The target was U6 snRNA-associated Sm-like protein LSm3 from Bilateria, a subunit of the ring-shaped LSm complexes that act in RNA splicing and decay. The site considered here consisted mostly of beta strands, with a few adjoining loop residues, and mixed hydrophobic side chains with charged ones.

Target sequence: MADDGEQAPTTAVEEPLDLVRLSLDEKIYVKMRNERELRGRLHAYDQHLNMILGDVEETVTSVEIDEETYEEVYKSTKRSIPMLFVRGDGVILVSPPVRGTN

The binder was a nanobody (VHH) of 123 residues, numbered sequentially along the chain rather than by an antibody scheme.

Starting sequence: QVQLVETGGGLVQPGGSLRLSCTASGFTFSNYFMNWVRQAPGKGLEWLSGIWSNSDTKYYVDSVKGRFTISRDNAKNTLYLQMNSLQPDDTAVYFCARGDVDDSGGRDEMKYWGQGTQVTVSS

Computed backbone of the complex, before any changes:
């Protein structure tokens, strides 16, 4: 082995399914298309990244053009959703939430 | 106006079977993705199965594949869950829920739920 030996021998956590599997029954962050972000408890998933989330906080960001100044105005809406089916073809990124980080 | 009513729950011994029904009203049932979800005592919601409006495409969580079968009868506005080989860990309140297709995000929000029916698996 030519690199240092202190590194974990496998980095299997790099793939989206590995991150999802590690998040089962835990909090998970999901970035979706169309400026939609989800944070919730992962109840189930499949190999296509279809997921069932519970206790979800959804954040949707939109942009509007101020007709007077022609500047972009960003607005965020947060919603609490008890149960949500996430289709895998709409997922950009998954990760566990970072614990203890502000 | 939207109503979902689950029936068919009860007490069953381990290894037994039950068939749950969910009768829908107040919307065009045949147009909607329909789901079964359960909640065990003191636990969160667990999605079990979903079925598309055309009845050809069905989804199951891994823990129930081979034991549970989802089906629907659009003429009777009724969703079914056949549960076989029941075990104590299947004890829960079982809900049906309507999926509302998101217009932009690739997700189905389950806003309309029934009151649930209790399934208890115990000897």
């Amino acid at each position: 082995m030519a690199d240092d030996g202190e590194q974990a021998p496998t980095t299997a956590v790099e793939e989206p399914l590995d991150l999802v599997r590690l998040s089962l029954d835990e909090k998970i962050y999901v970035k979706m298309r169309n400026e939609r972000e989800l944070r919730g408890r992962l109840h189930a998933y499949d190999q296509h990244l279809n997921m069932i989330l519970g206790d979800v906080e959804e954040t949707v960001t939109s942009v509007e053009i101020d007709e007077e100044t022609y500047e972009e105005v960003y607005k965020s809406t947060k919603r609490s959703i008890p149960m949500l089916f996430v289709r895998g073809d709409g997922v950009i990124l998954v990760s566990p939430p970072v614990r203890g980080t502000n | 106006q939207v109503q979902l009513v689950e029936t068919g729950g009860g007490l069953v011994q381990p290894g037994g079977s039950l068939r749950l029904s969910c009768t829908a009203s107040g919307f065009t049932f045949s147009n909607y993705f329909m789901n079964w979800v359960r909640q065990a005592p003191g636990k969160g919601l667990e999605w079990l199965s979903g079925i598309w409006s055309n009845s050809d495409t069905k989804y199951y969580v891994d823990s129930v594949k081979g034991r549970f079968t989802i089906s629907r009868d659009n003429a009777k506005n009724t969703l079914y869950l056949q549960m076989n080989s029941l075990q104590p860990d299947d004890t829960a309140v079982y809900f049906c829920a309507r999926g509302d297709v998101d217009d932009s995000g690739g997700r189905d929000e389950m806003k309309y739920w029934g009151q649930g029916t209790q399934v208890t698996v115990s000897s």

Each mutant was made from the current lead, the best design up to that point, and compared with it. However plausible they seem, all structures and binding effects described here were computed, and none was measured.

## Mutant 1: G106R

With G106R swapped in, the nanobody ended up a weaker predicted binder than the starting design. Position 106 lay in CDR3, the binder's third hypervariable loop. Neither version could be placed reliably on the target, so no contacts explained the difference. The starting design remained the current lead.

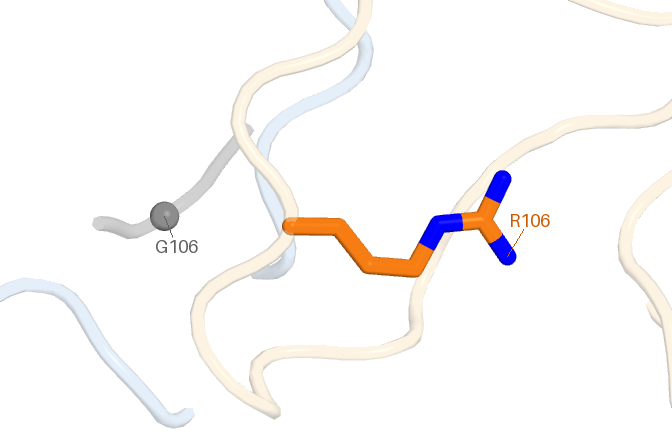
Close-up of G106R with the old binder laid onto the new pose, the old side chain gray and the new one orange; target residues, otherwise blue, were too distant to draw. Here and below, any dashes link polar atoms that lie close in one sampled model; the description keeps to bonds found in a majority of the models.

## Mutant 2: D108Y

The prediction for D108Y on this target was a large improvement. With Asp108 in CDR3, the binder had no dependable placement. Tyr108 formed a backbone-to-backbone hydrogen bond with target Phe85 and rested against both that residue and target Arg87. Tyrosine suits an extended, strand-like backbone better than aspartate does, and the mutation may also have spared a carboxylate from lying beside a hydrophobic ring. This mutant became the current lead.

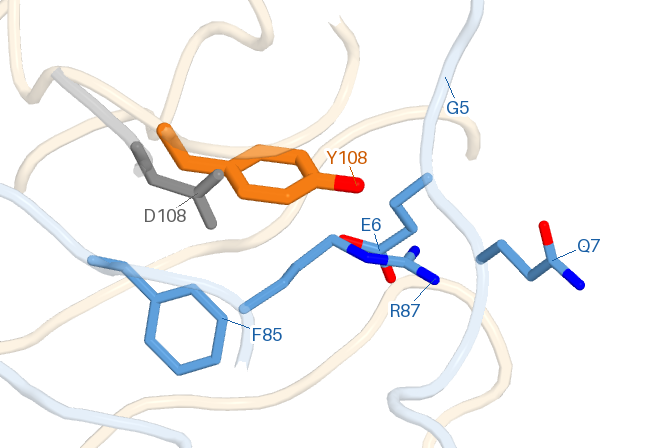
D108Y, with the old binder laid onto the new pose, near target Phe85, Arg87 and Gly5 to Gln7.

## Mutant 3: G105A

The G105A variant was predicted to bind the target about as well as the current lead. In CDR3, Gly105 had only grazed target Arg87, and Ala105 made similarly faint contact with target Met32, Asn34, Arg36 and Gly90. Binder Arg107 gained packing against target Glu58, while the binder's framework residue Trp47 lost its packing and backbone hydrogen bond with target His43. The mutant was set aside.

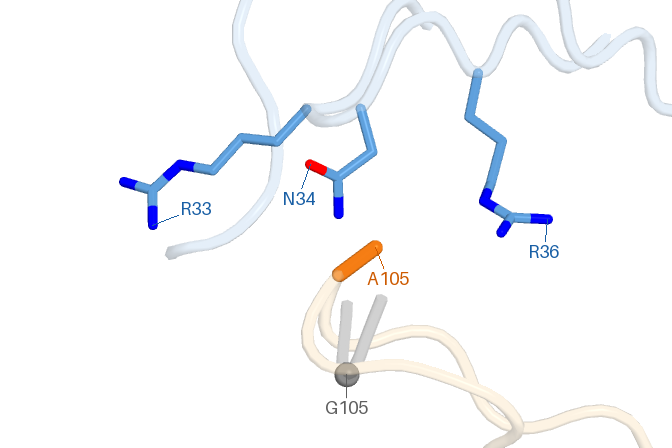
G105A, with the old binder laid onto the new pose, beside target Arg33, Asn34 and Arg36.

## Mutant 4: E109F

Following E109F, the nanobody was expected to bind far more weakly. Glu109 in CDR3 had formed a salt bridge with target Arg79 and leaned on target Ile81. With phenylalanine there, no reliable arrangement of the complex remained. This comparison alone could not separate the lost charge from the added bulk. Glu109 stayed.

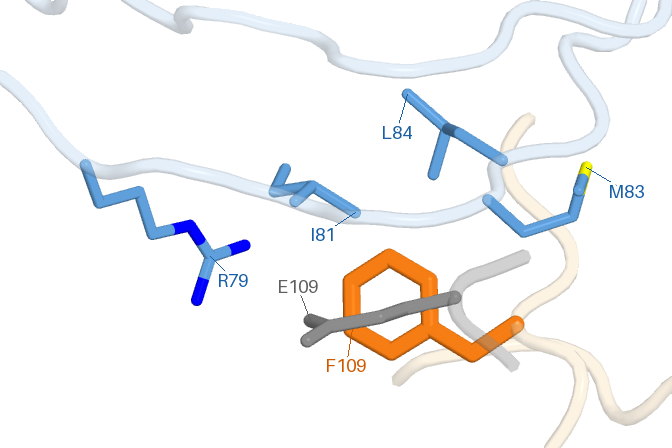
E109F among target Arg79, Ile81, Met83 and Leu84.

## Mutant 5: Y59R

The computed effect of Y59R on binding, judged against the current lead, was a reduction. Tyr59 in CDR2 had lain against target Phe85, whereas Arg59 formed a salt bridge with target Asp46. Binder Trp47 also lost its backbone hydrogen bond to target His43, and binder Arg107 its packing on target Arg36. Charged groups must shed water to pair, and this pair apparently did not repay the lost contacts. Tyr59 was kept.

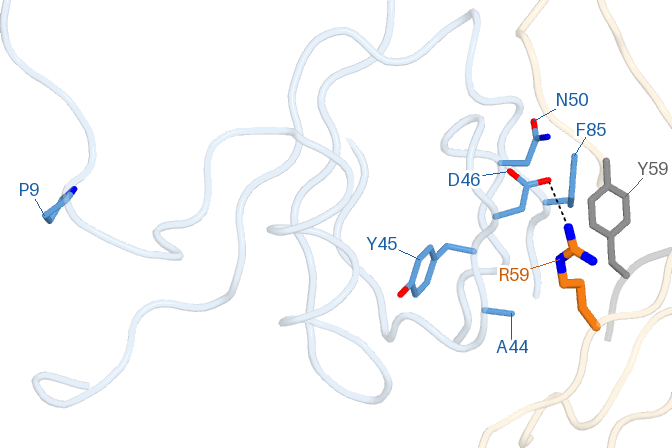
Y59R with nearby target residues, including Ala44, Asp46, Asn50 and Phe85.

## Mutant 6: W52K

Swapping in W52K left the nanobody a weaker binder in the prediction. Trp52 in CDR2 had also packed against target Phe85, but Lys52 found no lasting partner. A flexible, charged chain was probably a poor substitute for a broad aromatic face. The same Trp47 and Arg107 contacts disappeared as with Y59R, and binder Asp102 came close to the like charge of target Glu58. Trp52 was retained.

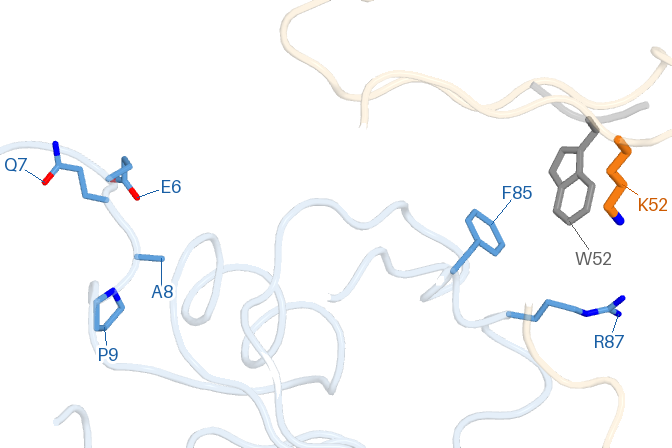
W52K near target Phe85, Arg87 and Glu6 to Pro9.

## Mutant 7: G105A/R107Y

For G105A/R107Y, the modelled result was a probable improvement. Arg107 in CDR3 had formed a salt bridge with target Glu58 and packed on target Arg36 and Leu84, but its positive charge sat close to those of target Arg36 and Arg79. Tyr107 nestled against target Leu38, Glu58, Leu84 and Val86 and hydrogen-bonded to Glu58 and Arg79.

Binder Ala105 now rested on target Arg36, where glycine had only brushed target Arg87. Binder Val37 and Glu109 gained packing on target Met83 and Leu84, respectively, and binder Ser104 gained a backbone hydrogen bond to target Asn34.

Since G105A alone had been neutral, the tyrosine probably drove the gain by easing repulsion and covering hydrophobic surface, although the two mutations may have cooperated. Both were carried forward.

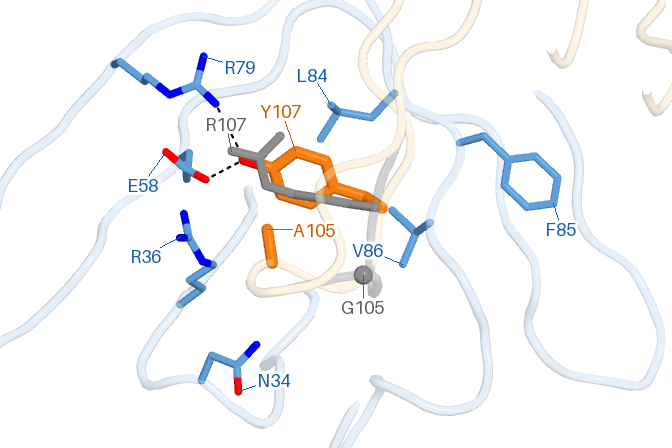
G105A/R107Y with target Asn34, Arg36, Glu58, Arg79 and Leu84 to Val86.

## Mutant 8: Y108R

The Y108R variant was expected to bind about as well as the current lead. Arg108 kept the backbone hydrogen bond to target Phe85 but gave up tyrosine's packing on Phe85 and Arg87. Nearby contacts were reshuffled: binder Asp103 settled against target Arg87, for example, and binder Tyr107 switched a hydrogen bond from target Arg79 to Arg36. This suggested that backbone pairing mattered more at position 108 than an aromatic ring did. Tyr108 stayed.

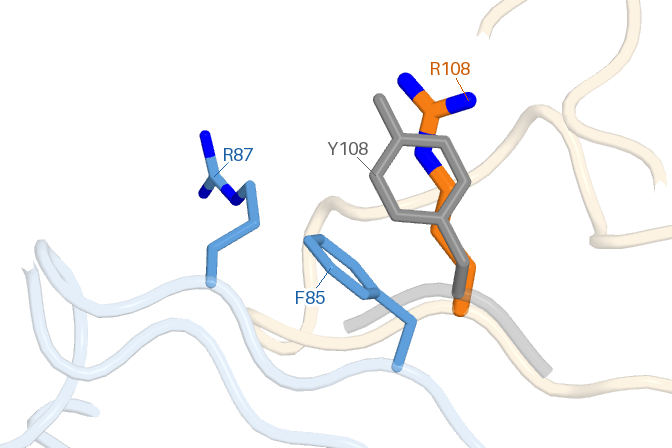
Y108R beside target Phe85 and Arg87.

## Mutant 9: M110W

After M110W, the nanobody was predicted to bind more weakly. Met110 in CDR3 had packed on target Met83 and shared a backbone-to-backbone hydrogen bond with it. Trp110 reached further, touching target Ile52, Met83, Leu84 and Phe85, but the hydrogen bond was gone. The large ring may have pushed the backbones apart, at a cost that wider contact could not cover. The mutation was dropped.

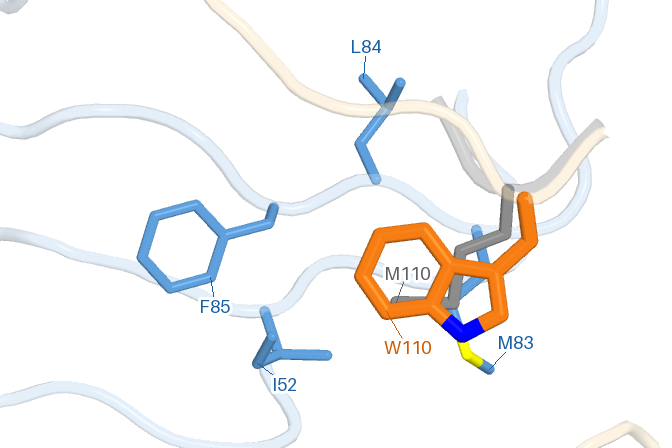
M110W against target Ile52, Met83, Leu84 and Phe85.

## Mutant 10: E109F

Judged against the current lead, which now carried G105A/R107Y, the predicted effect of E109F on binding was a large reduction. Glu109 had bridged to target Arg79 and packed on target Ile81 and Leu84, while Phe109 merely skimmed the surface. Binder Met110 lost its backbone hydrogen bond to target Met83, and binder Trp113 lost its packing there, suggesting that the ring disturbed its neighbours. New contacts from binder Phe33 to target Ile52 and binder Tyr59 to target Asp46 did not compensate, and the current lead stood.

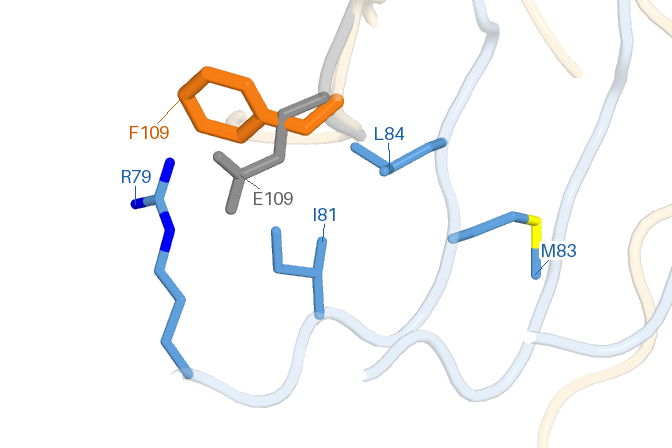
E109F beside target Arg79, Ile81, Met83 and Leu84.

## Mutant 11: E109H

The prediction for E109H on this target was a severe impairment. His109 kept contact with target Ile81 but lost the salt bridge and the packing on target Leu84. Binder Asp102 paired with target Arg79 instead, without rescuing the design. Histidine, like phenylalanine, placed a rigid ring at this position, and it too was discarded.

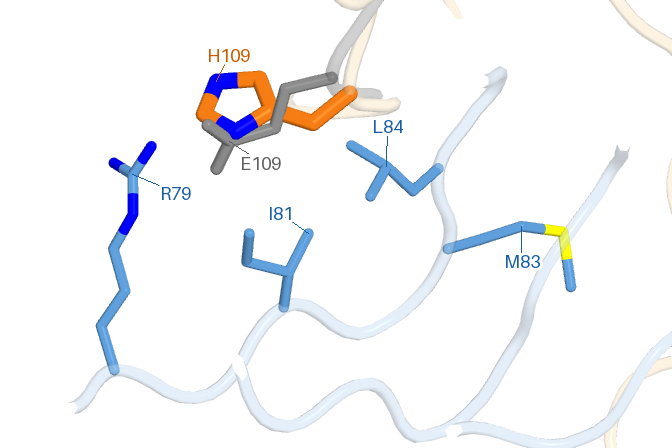
E109H with target Arg79, Ile81, Met83 and Leu84.

## Mutant 12: D103K

With D103K swapped in, the modelled nanobody ended up binding much like the current lead. Asp103 in CDR3 had scarcely reached target Arg87, and Lys103 made no persistent contact. Tolerance of a charge reversal suggested that this side chain contributed little to the interface. Asp103 was left in place.

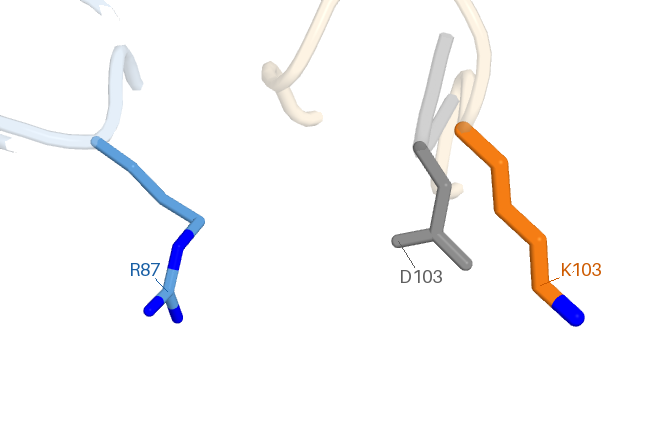
D103K near target Arg87.

## Mutant 13: E109A

The E109A variant was computed to bind about as well as the current lead. Ala109 lost the salt bridge to target Arg79 and only lightly touched target Ile81, Met83 and Leu84, while binder Tyr107 traded packing on target Val86 for Ile81. The salt bridge therefore appeared dispensable, and phenylalanine and histidine had more likely suffered from their bulky rings than from the missing charge. The current lead was unchanged.

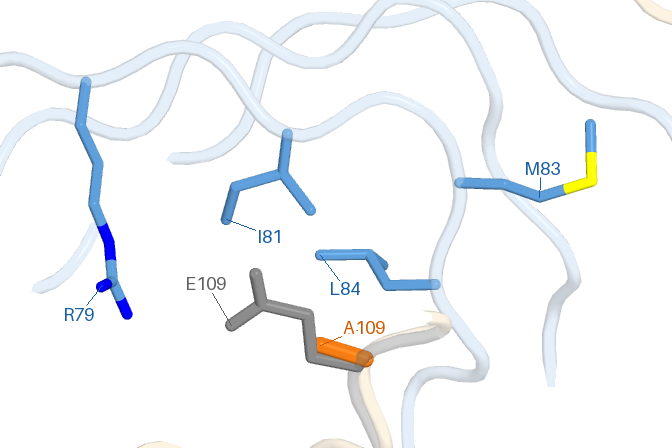
E109A among target Arg79, Ile81, Met83 and Leu84.

## Mutant 14: Y59F/G106D

Following Y59F/G106D, predicted binding was about as strong as before. Phe59 lay against target Phe85 just as tyrosine had. Asp106 preserved glycine's backbone hydrogen bond with target Arg87, added a salt bridge to target Arg33 and packed on target Gly90, but it approached the like charge of target Asp89. Binder Tyr107 gained contact with target Arg36 and lost its hydrogen bond to target Arg79. Gains and losses may have cancelled, but the two mutations could not be judged separately. Neither was kept.

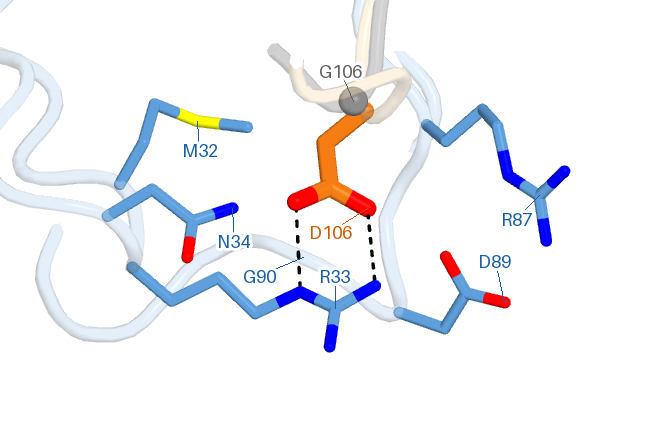
G106D with target Met32, Arg33, Asn34, Arg87, Asp89 and Gly90.

## Mutant 15: W52Y

Relative to the current lead, the expected effect of W52Y on binding was a reduction. Where Trp52 had rested on target Phe85, Tyr52 made only glancing contact with target Phe85 and Arg87. Together with W52K, this suggested that the position needed tryptophan's broad ring system, and that aromatic character alone was insufficient. Trp52 stayed.

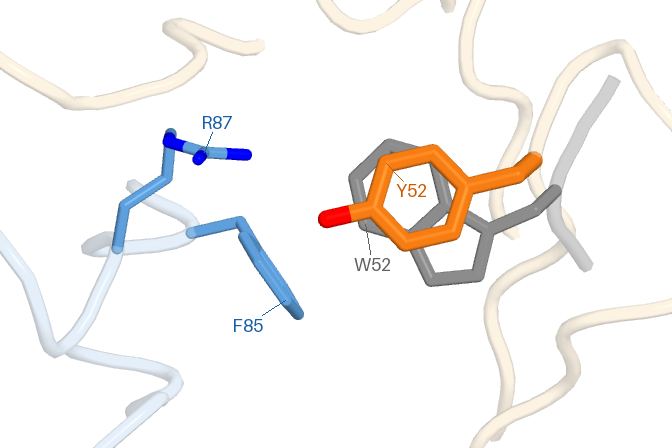
W52Y beside target Phe85 and Arg87.

## Mutant 16: V101Q

Swapping in V101Q made the nanobody a stronger predicted binder. Val101 in CDR3 had only brushed target Arg87, and Gln101 had no consistent contact with the target, so the contacts did not explain the gain. The mutation was carried forward.

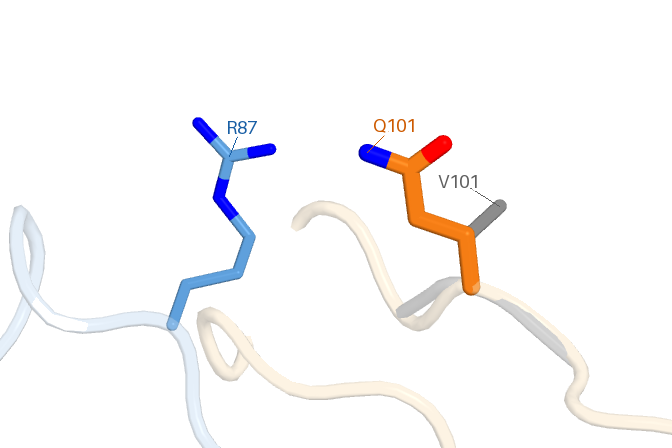
V101Q near target Arg87.

## The resulting design

The best design overall was mutant 16, which carried V101Q/G105A/R107Y/D108Y. It was predicted to bind far better than the starting design, with moderate confidence in the modelled interface.

Final sequence: QVQLVETGGGLVQPGGSLRLSCTASGFTFSNYFMNWVRQAPGKGLEWLSGIWSNSDTKYYVDSVKGRFTISRDNAKNTLYLQMNSLQPDDTAVYFCARGDQDDSAGYYEMKYWGQGTQVTVSS

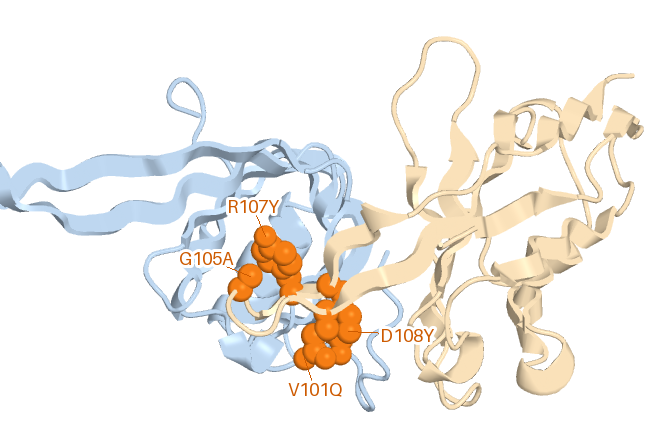
The whole final complex, with the target pale blue, the binder pale orange and the side chains that differ from the start as orange spheres.

The predictions favored a CDR3 that ran alongside the target's backbone, with binder Gly106, Tyr108 and Met110 hydrogen-bonded to target Arg87, Phe85 and Met83, respectively. Hydrophobic side chains surrounded this pairing. Binder Phe33, Trp52 and Tyr108 gathered on target Phe85, while Met110 and the binder's framework residues Val37, Trp47 and Trp113 covered target Met83.

On the binder, the favored choices were tryptophan at 52, an aromatic ring at 59, tyrosine or arginine at 108, glutamate or alanine at 109, and flexible methionine at 110. At 107, tyrosine, accompanied by Ala105, suited a partly hydrophobic patch bordered by target arginines. Glutamine was preferred to valine at 101 for reasons that remained unclear.

The predictions argued against aspartate at 108, bulky rings at 109 or 110, smaller side chains at 52, and arginine at 59, probably at 107 and, at least in the starting design, at 106. Overall, they favored preserving backbone pairing and well-fitted packing over adding salt bridges.